# Shaping a minibinder against a histidine kinase

The starting design is a helical minibinder of 92 residues that rests mainly against one helix of its target, a histidine kinase from Roseobacteraceae (possibly a single domain of it).

Target sequence: MTKVLICEDEALVALDLQMILEDAGFDVVGSYPSVSKAMSALALMKPDLAVLDVRLADGEVFPVADQLKEMGVGIIFHSGHLVKGDITNTFPDAECCMKPVAPGTLIGALKRLQTLDPALPG

Starting binder: SLMRMLIQMLKELLKSQDDFTPEEKEEIEKLLEYYYKKYGVKNFKDLRDPIKEFLEKFFKGQFSEEFIDDVTNRMIRHIERLEKEEEEEEEQ

Structure prediction before any mutation:
């Protein structure tokens, strides 16, 4: 089962994302409201994919995204604002979704990321 | 039971909230117990009003009504799936 990490500091949004992913057959391995908690988790495990809010409780998510990119993890940015060209230039393979995201849009983005990396399980 | 799964899910949501004092969390838990007894849920459709009322009160003004409706419907479907999985495990 494909492992997904969530970074989201609003608990209702995080719960909603988790329900969307679990109902679609993904394994949510963790949901973290902060950069510091997410980075601590990544020191101990590697997800297959990640859904990242751009703003978290303790800052923007980009240190987490950099680490995930180095690990070869597929990234979806989930933002309440338009994600602009500096993110697209730094993370050219990442998907971007606007908040609130339709479940089909989120699942479609995850499946596209799985297709780009044939080494991913699932 | 359906309502027990709902109450557990909502309690876990409350536990993750840093914006509420312990007194506020206790009042919300009493409200959940009130809804549990008041509605007497027998099937998944009966969960909608308790969930929507709770989310509207708890997250007043933070989210659109459309988002609250979507989350409400998703919680119902999610609880239904979890209960079906439990039944399948028991039947072997």
């Amino acid at each position: 089962m494909t492992k997904v990490l969530i970074c989201e500091d609003e608990a209702l949004v995080a719960l909603d994302l988790q329900m969307i992913l679990e109902d679609a057959g993904f394994d949510v391995v963790g949901s973290y409201p902060s950069v510091s908690k997410a980075m601590s988790a990544l020191a101990l495990m590697k997800p297959d994919l990640a859904v990242l809010d751009v703003r978290l409780a303790d800052g923007e998510v980009f240190p987490v995204a950099d680490q995930l990119k180095e690990m070869g993890v597929g990234i979806i940015f989930h933002s309440g604002h338009l994600v602009k060209g500096d993110i697209t230039n730094t993370f050219p393979d990442a998907e971007c979704c606007m908040k609130p995201v339709a479940p089909g849009t989120l699942i479609g983005a995850l499946k596209r990321l799985q297709t780009l990396d044939p080494a991913l399980p699932g | 039971s359906l309502m027990r799964m709902l109450i557990q899910m909502l309690k876990e949501l409350l536990k993750s909230q840093d914006d509420f004092t312990p007194e506020e969390k206790e009042e919300i838990e009493k409200l959940l117990e009130y809804y549990y007894k008041k509605y007497g849920v027998k099937n998944f459709k009966d969960l909608r009003d308790p969930i929507k009322e709770f989310l509207e009160k708890f997250f007043k003004g933070q989210f659109s009504e459309e988002f609250i409706d979507d989350v409400t419907n998703r919680m119902i479907r999610h609880i239904e799936r979890l209960e079906k999985e439990e039944e399948e495990e028991e039947e072997q």

Every structure and effect on binding described here is computed, not measured.

The binder's Leu13, Phe59, Phe63, Phe67 and Val71 gather around target Leu12, while its Met75 touches target Leu15 and Met19. Along the binder's fourth helix, Arg74, His78 and Arg81 meet the target's acidic Asp16, Glu22 and Asp23. Each round makes swaps in the running best binder and is judged against it.

## Round 1

What comes of serine in place of Arg74 and alanine in place of Arg81? The arginines form salt bridges with target Asp16 and Asp23 respectively.

The pair is expected to hurt badly, and no reliable pose emerges. Neither short, neutral side chain can make a salt bridge, a likely reason.

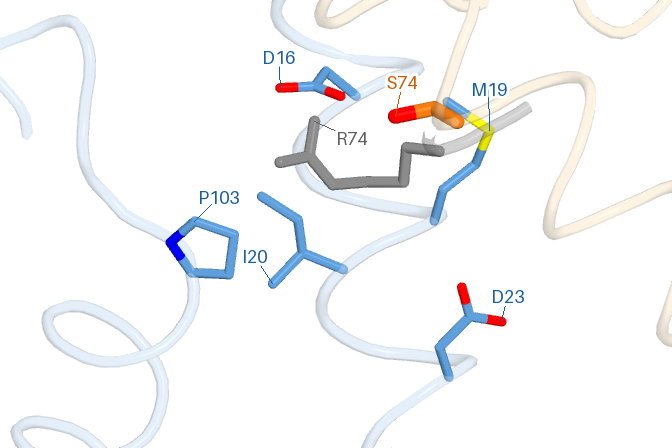
Serine in place of Arg74, overlaid on the earlier pose near target Asp16 and Met19, with the old side chain gray, the new orange and target residues blue. Throughout, dashed lines are the polar contacts of just the one model drawn; a bond that most other predictions lack is treated as absent in the text.

## Round 2

How does the binder fare with methionine in place of Phe63 and tyrosine in place of Arg74? Phe63 touches target Leu12 and Val13; Arg74 lies across target Asp16, Met19 and Ile20.

These swaps are expected to hurt greatly, leaving the binder's placement uncertain. Lost charge or lost ring packing could be responsible.

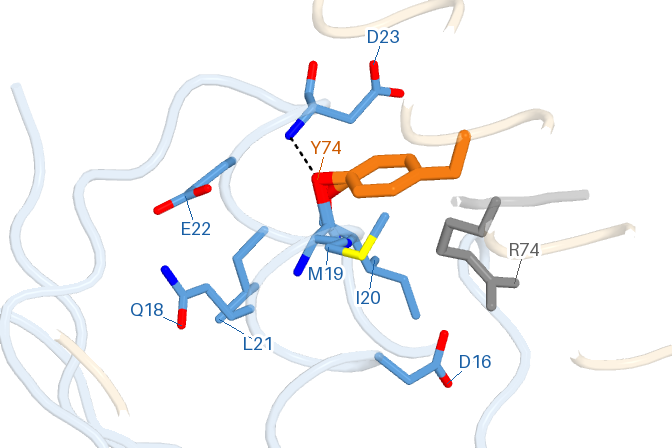
Tyrosine in place of Arg74, near target Asp16, Met19 and Ile20.

## Round 3

What about asparagine in place of Glu12, glutamate in place of Phe67 and arginine in place of His78? Glu12 has no lasting contact, Phe67 touches target Leu12 and Pro100, and His78 hydrogen-bonds to target Glu22 and Asp23.

Together they are expected to hurt severely. No dependable pose remains to inspect, but putting a charge into a hydrophobic cluster is plausibly costly.

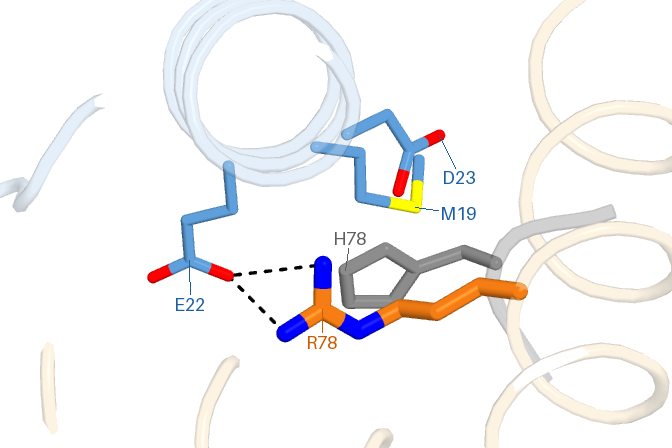
Arginine in place of His78, beside target Met19, Glu22 and Asp23.

## Round 4

What happens with methionine in place of Phe67 and valine in place of Arg74? The originals cover target Leu12 and pair with target Asp16 respectively.

This is expected to hurt heavily, and the binder finds no convincing seat. Both replacements are hydrophobic, suggesting that greasiness alone cannot stand in for shape and charge.

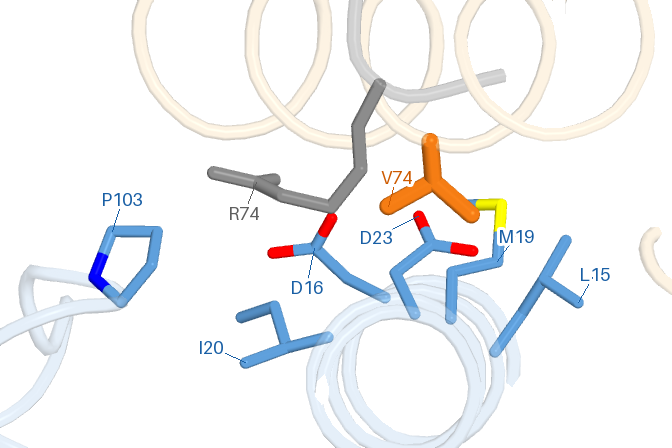
Valine in place of Arg74, overlaid on the earlier pose near target Asp16, Met19 and Ile20.

## Round 5

What follows from methionine in place of Phe59, glutamine in place of Phe67 and leucine in place of Ile68? Both rings press on target Leu12, which Ile68 only grazes.

The trio is expected to hurt a great deal, with no trustworthy pose. Removing both rings may dismantle the pocket around that leucine.

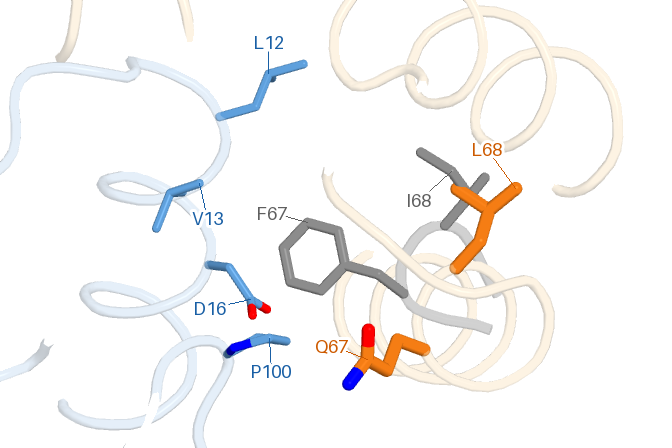
Glutamine in place of Phe67 and leucine in place of Ile68, near target Leu12 and Pro100.

## Round 6

How about isoleucine in place of Leu13, tryptophan in place of Arg74 and tyrosine in place of His78? Leu13 touches target Ala11, Leu12 and Leu15; the others engage target Met19 and the surrounding acids.

The combination is expected to hurt sharply. The pose is unresolved, though bulky neutral rings may suit the acidic patch poorly.

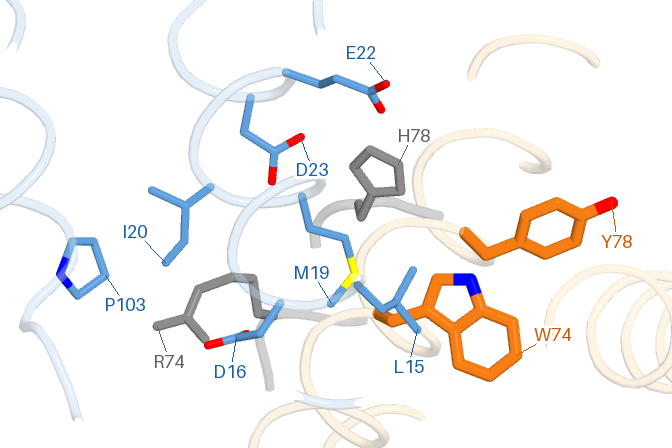
Tryptophan in place of Arg74 and tyrosine in place of His78, overlaid on the earlier pose near target Asp16, Met19 and Asp23.

## Round 7

What does asparagine do in place of both Ser16 and Asp19? Ser16, ending the first helix, brushes target Ala11; Asp19, in the following loop, has no steady partner.

This is expected to help, and becomes the running best. Binder Asn16 hydrogen-bonds to the backbone of target Val28, touches target Val29 and pairs backbone to backbone with target Ser31. Binder Asn19 bonds to the backbone of target Glu8 and rests on target Ala11.

The pose shifts: binder Leu13 leaves target Ala11 and Leu12 for target Gln18 and Met19, binder Gln17 bonds to the backbone of target Ala14, and binder Arg81 loses its packing against target Asp23. The new hydrogen bonds, and less negative charge near an acidic target loop, may explain the gain.

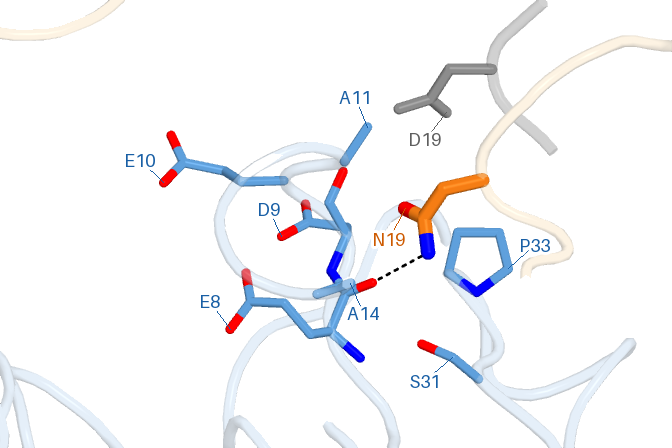
Asparagine in place of Asp19, near target Glu8 and Ala11, with the old binder overlaid on the new pose.

## Round 8

What of aspartate in place of Asn16 and histidine in place of Asn19? The asparagines bond to the target backbone at Val28 and Glu8.

The change is expected to hurt. His19 keeps its bond and touches more of the target, but the new aspartate sits near target Glu22, and binder Gln17 loses contacts with target Ala14, Leu15 and Ser31. Repulsion between the acids may unsettle the loop.

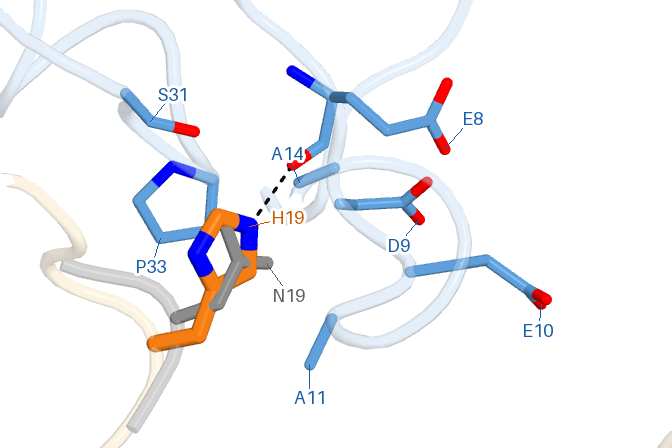
Histidine in place of Asn19, among target Glu8, Asp9, Ala11 and Pro33.

## Round 9

How does methionine fare in place of Leu13? The leucine now nestles against target Leu15, Gln18 and Met19.

On its own, the swap is expected to hurt. Met13 misses target Gln18, and that lost packing may outweigh a new contact between binder Asp18 and target Pro33.

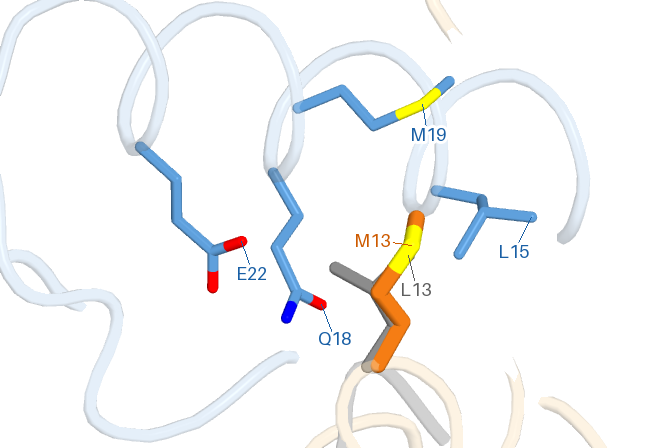
Methionine in place of Leu13, beside target Leu15, Gln18 and Met19.

## Round 10

What if methionine in place of Leu13 comes with glutamate in place of Asp18 and tyrosine in place of His78? Leu13 and His78 both touch target Met19, His78 bonds to target Asp23, and Asp18 forms a salt bridge with target Lys37.

This set is expected to hurt. Glu18 keeps the bridge and Met13 makes a backbone hydrogen bond with target Gln18, but Tyr78 trades target Asp23 for Glu22, and binder Gln17 slips off target Leu15. Either loss could contribute.

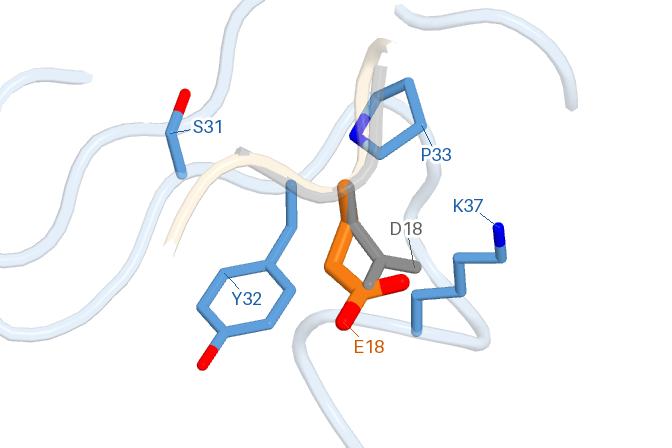
Glutamate in place of Asp18, near target Ser31, Tyr32 and Lys37.

## Round 11

What does histidine do in place of Asn16? The asparagine engages target Val28, Val29 and Ser31.

Binding is expected to stay about level, so the running best stands. His16 bonds to the backbone of target Val29 instead of Val28 and keeps the other contacts, apparently an even trade.

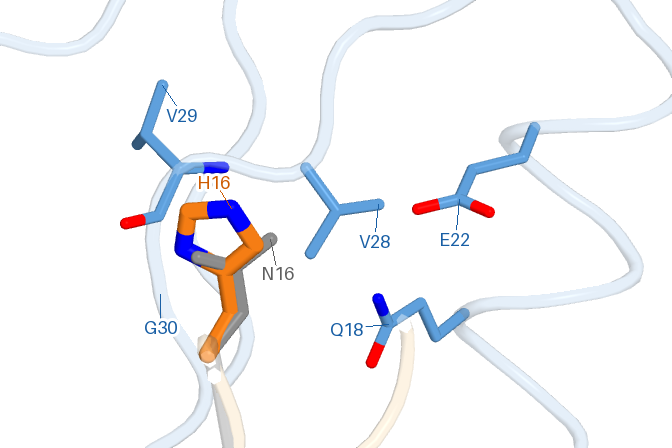
Histidine in place of Asn16, beside target Val28 and Val29.

## Round 12

What comes of proline in place of Leu13 and serine in place of Phe67? Leu13 meets target Leu15, Gln18 and Met19; Phe67 now covers target Leu12, Val13 and Asp16.

These swaps are expected to hurt drastically, and no clear pose survives. Proline may disrupt the first helix, while serine is probably too small and polar to replace a ring.

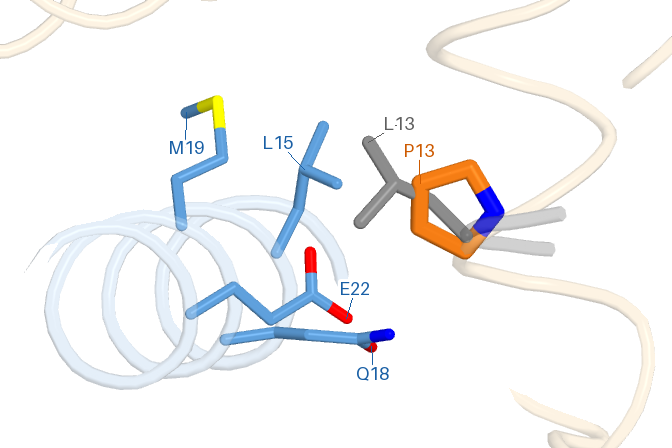
Proline in place of Leu13, near target Leu15, Gln18 and Met19.

## Round 13

How about leucine in place of Phe59 and lysine in place of Arg74? Phe59 leans on target Leu12, and Arg74 pairs with target Asp16.

Although both swaps preserve chemical class, they are expected to hurt greatly. With the pose in doubt, contacts offer no explanation, but exact shape may matter.

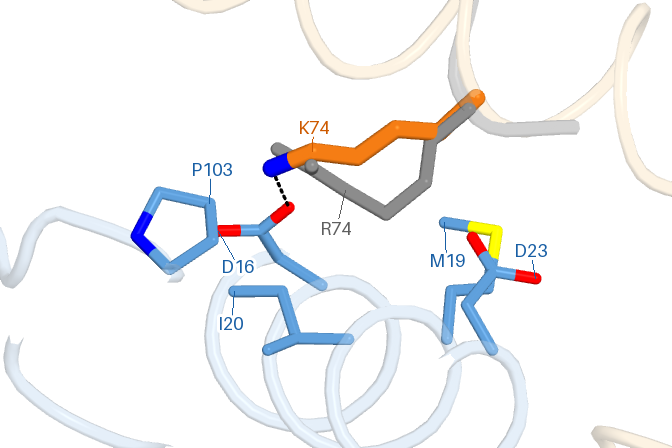
Lysine in place of Arg74, near target Asp16, Met19 and Ile20.

## Round 14

What happens with tyrosine in place of Phe63? This loop residue rests against target Leu12.

The swap is expected to help and joins the running best. Tyr63 keeps the packing and adds hydrogen bonds to target Glu10 and the backbone of target Leu12, while binder Arg81 settles back against target Asp23. The added hydroxyl probably suits the polar rim of this hydrophobic patch.

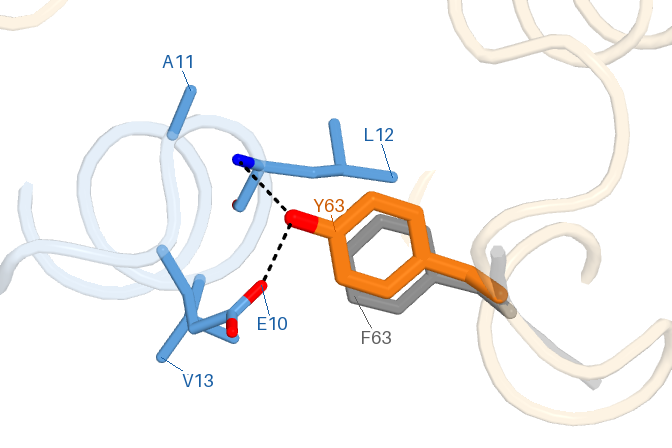
Tyrosine in place of Phe63, beside target Glu10 and Leu12.

## Round 15

What of lysine in place of Arg74 and tyrosine in place of His78? Both originals touch target Met19, with Arg74 bridging to target Asp16 and His78 bonding to target Glu22 and Asp23.

The pair is expected to hurt. Lys74 preserves arginine's contacts, whereas Tyr78 keeps only the bond to target Glu22. That hints at the loss of histidine as the cause, though neither swap is tested alone.

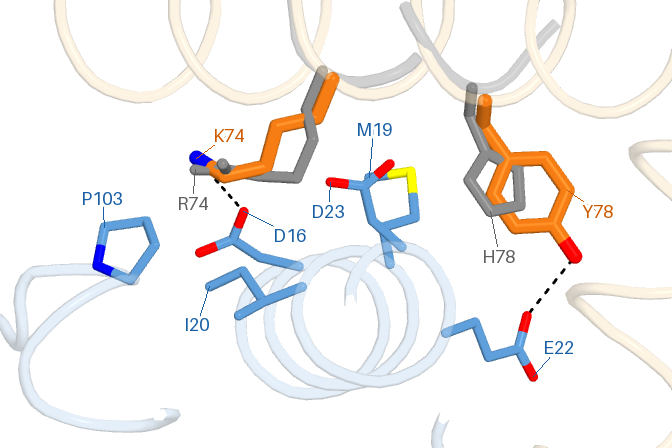
Lysine in place of Arg74 and tyrosine in place of His78, near target Asp16, Met19, Glu22 and Asp23.

## Round 16

How does phenylalanine fare in place of Leu13? The leucine sits among target Leu15, Gln18 and Met19.

This single swap is expected to hurt severely. The ring lands on target Ala11, Ala14 and Leu15; binder Asn16 loses its packing against target Val29, and binder Gln17 loses contacts with target Ala14 and Leu15. The ring seems too bulky for leucine's niche.

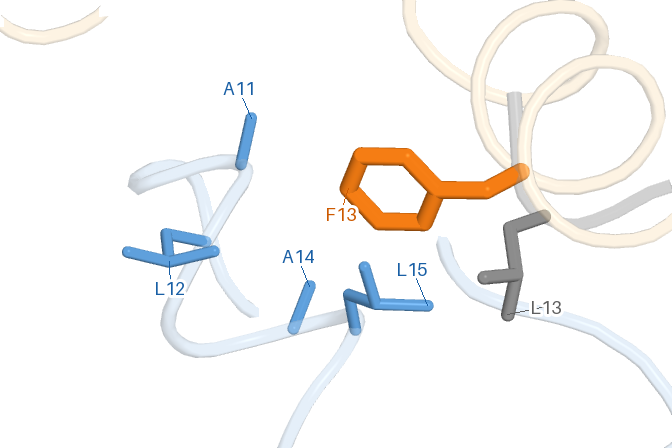
Phenylalanine in place of Leu13, near target Ala11, Ala14 and Leu15, with the old binder overlaid on the new pose.

## Round 17

What follows from methionine in place of both Leu10 and Leu13, plus valine in place of Asn16? Leu10 has no steady contact, Leu13 meets target Leu15, Gln18 and Met19, and Asn16 engages target Val28, Val29 and Ser31.

Together they are expected to help, and all enter the running best. Met10 grazes target Leu15, and Met13 keeps all of leucine's contacts. Val16 gives up the bond to target Val28 but retains the rest.

The contacts do not clearly explain the gain. Since Met13 alone is unfavorable in round 9, its effect may depend on its neighbors, or the other swaps may outweigh it.

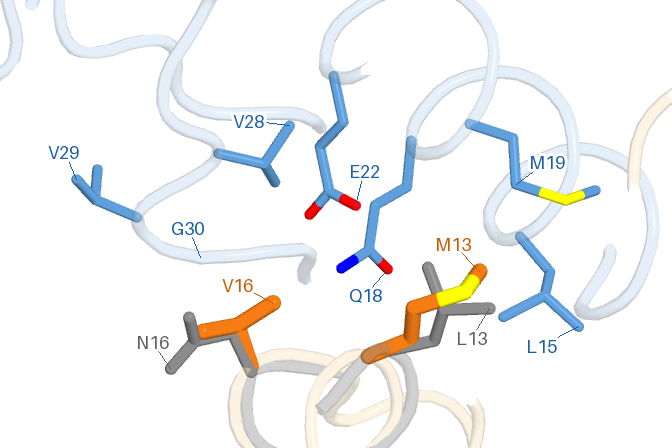
Methionine in place of Leu13 and valine in place of Asn16, near target Leu15, Gln18, Met19 and Val29.

## Round 18

What about lysine in place of Arg4, glutamate in place of Asp18 and glutamine in place of Glu56? Only Asp18 steadily touches the target, at Ser31, Tyr32 and Lys37.

Little difference is expected, and the running best is unchanged. Glu18 retains the backbone bond to target Ser31 and the salt bridge to target Lys37, so either acid seems to serve.

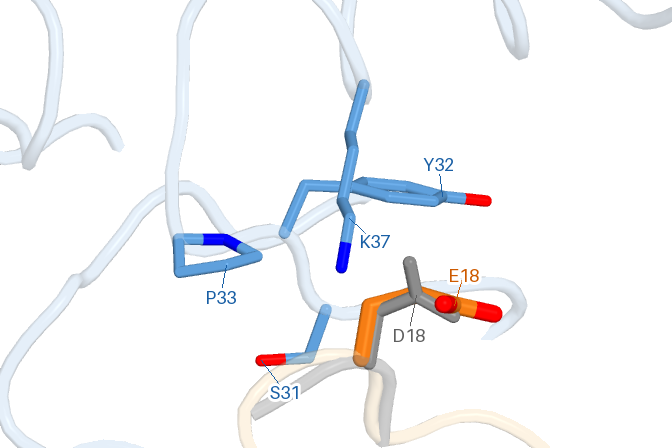
Glutamate in place of Asp18, beside target Ser31, Tyr32 and Lys37.

## What this target wants

The overall best comes from round 17 and is predicted to bind far better than the start. It carries Met10, Met13, Val16, Asn19 and Tyr63.

Final binder: SLMRMLIQMMKEMLKVQDNFTPEEKEEIEKLLEYYYKKYGVKNFKDLRDPIKEFLEKFFKGQYSEEFIDDVTNRMIRHIERLEKEEEEEEEQ

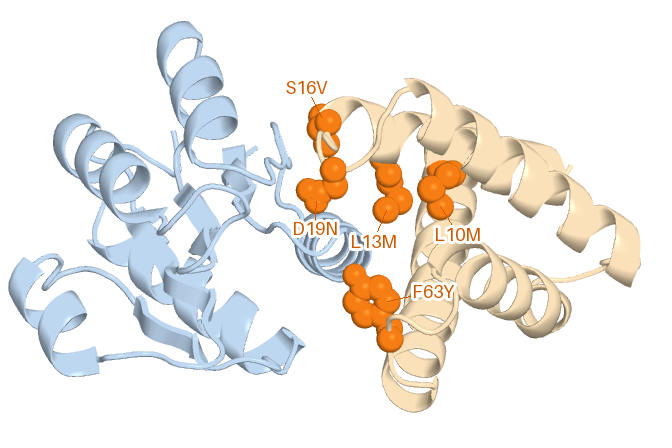
The final complex, with the target pale blue, the binder pale orange and side chains that differ from the start as orange spheres.

The predictions favor an aromatic pocket around target Leu12, built from binder Phe59, Phe67 and Tyr63, the last also bonding to the target backbone. Along the fourth helix, they favor keeping binder Arg74, His78 and Arg81 opposite target Asp16, Glu22 and Asp23.

They also favor a grip on the target backbone by binder residues 16 to 19: an uncharged side chain at 16, glutamine at 17, an acid at 18 facing target Lys37, and asparagine at 19. Binder position 13 suits leucine or, in some surroundings, methionine.

The predictions argue against a ring at binder position 13 and, on the evidence of combined swaps only, against an acid at 16, stripping rings from the pocket, or replacing Arg74 or His78.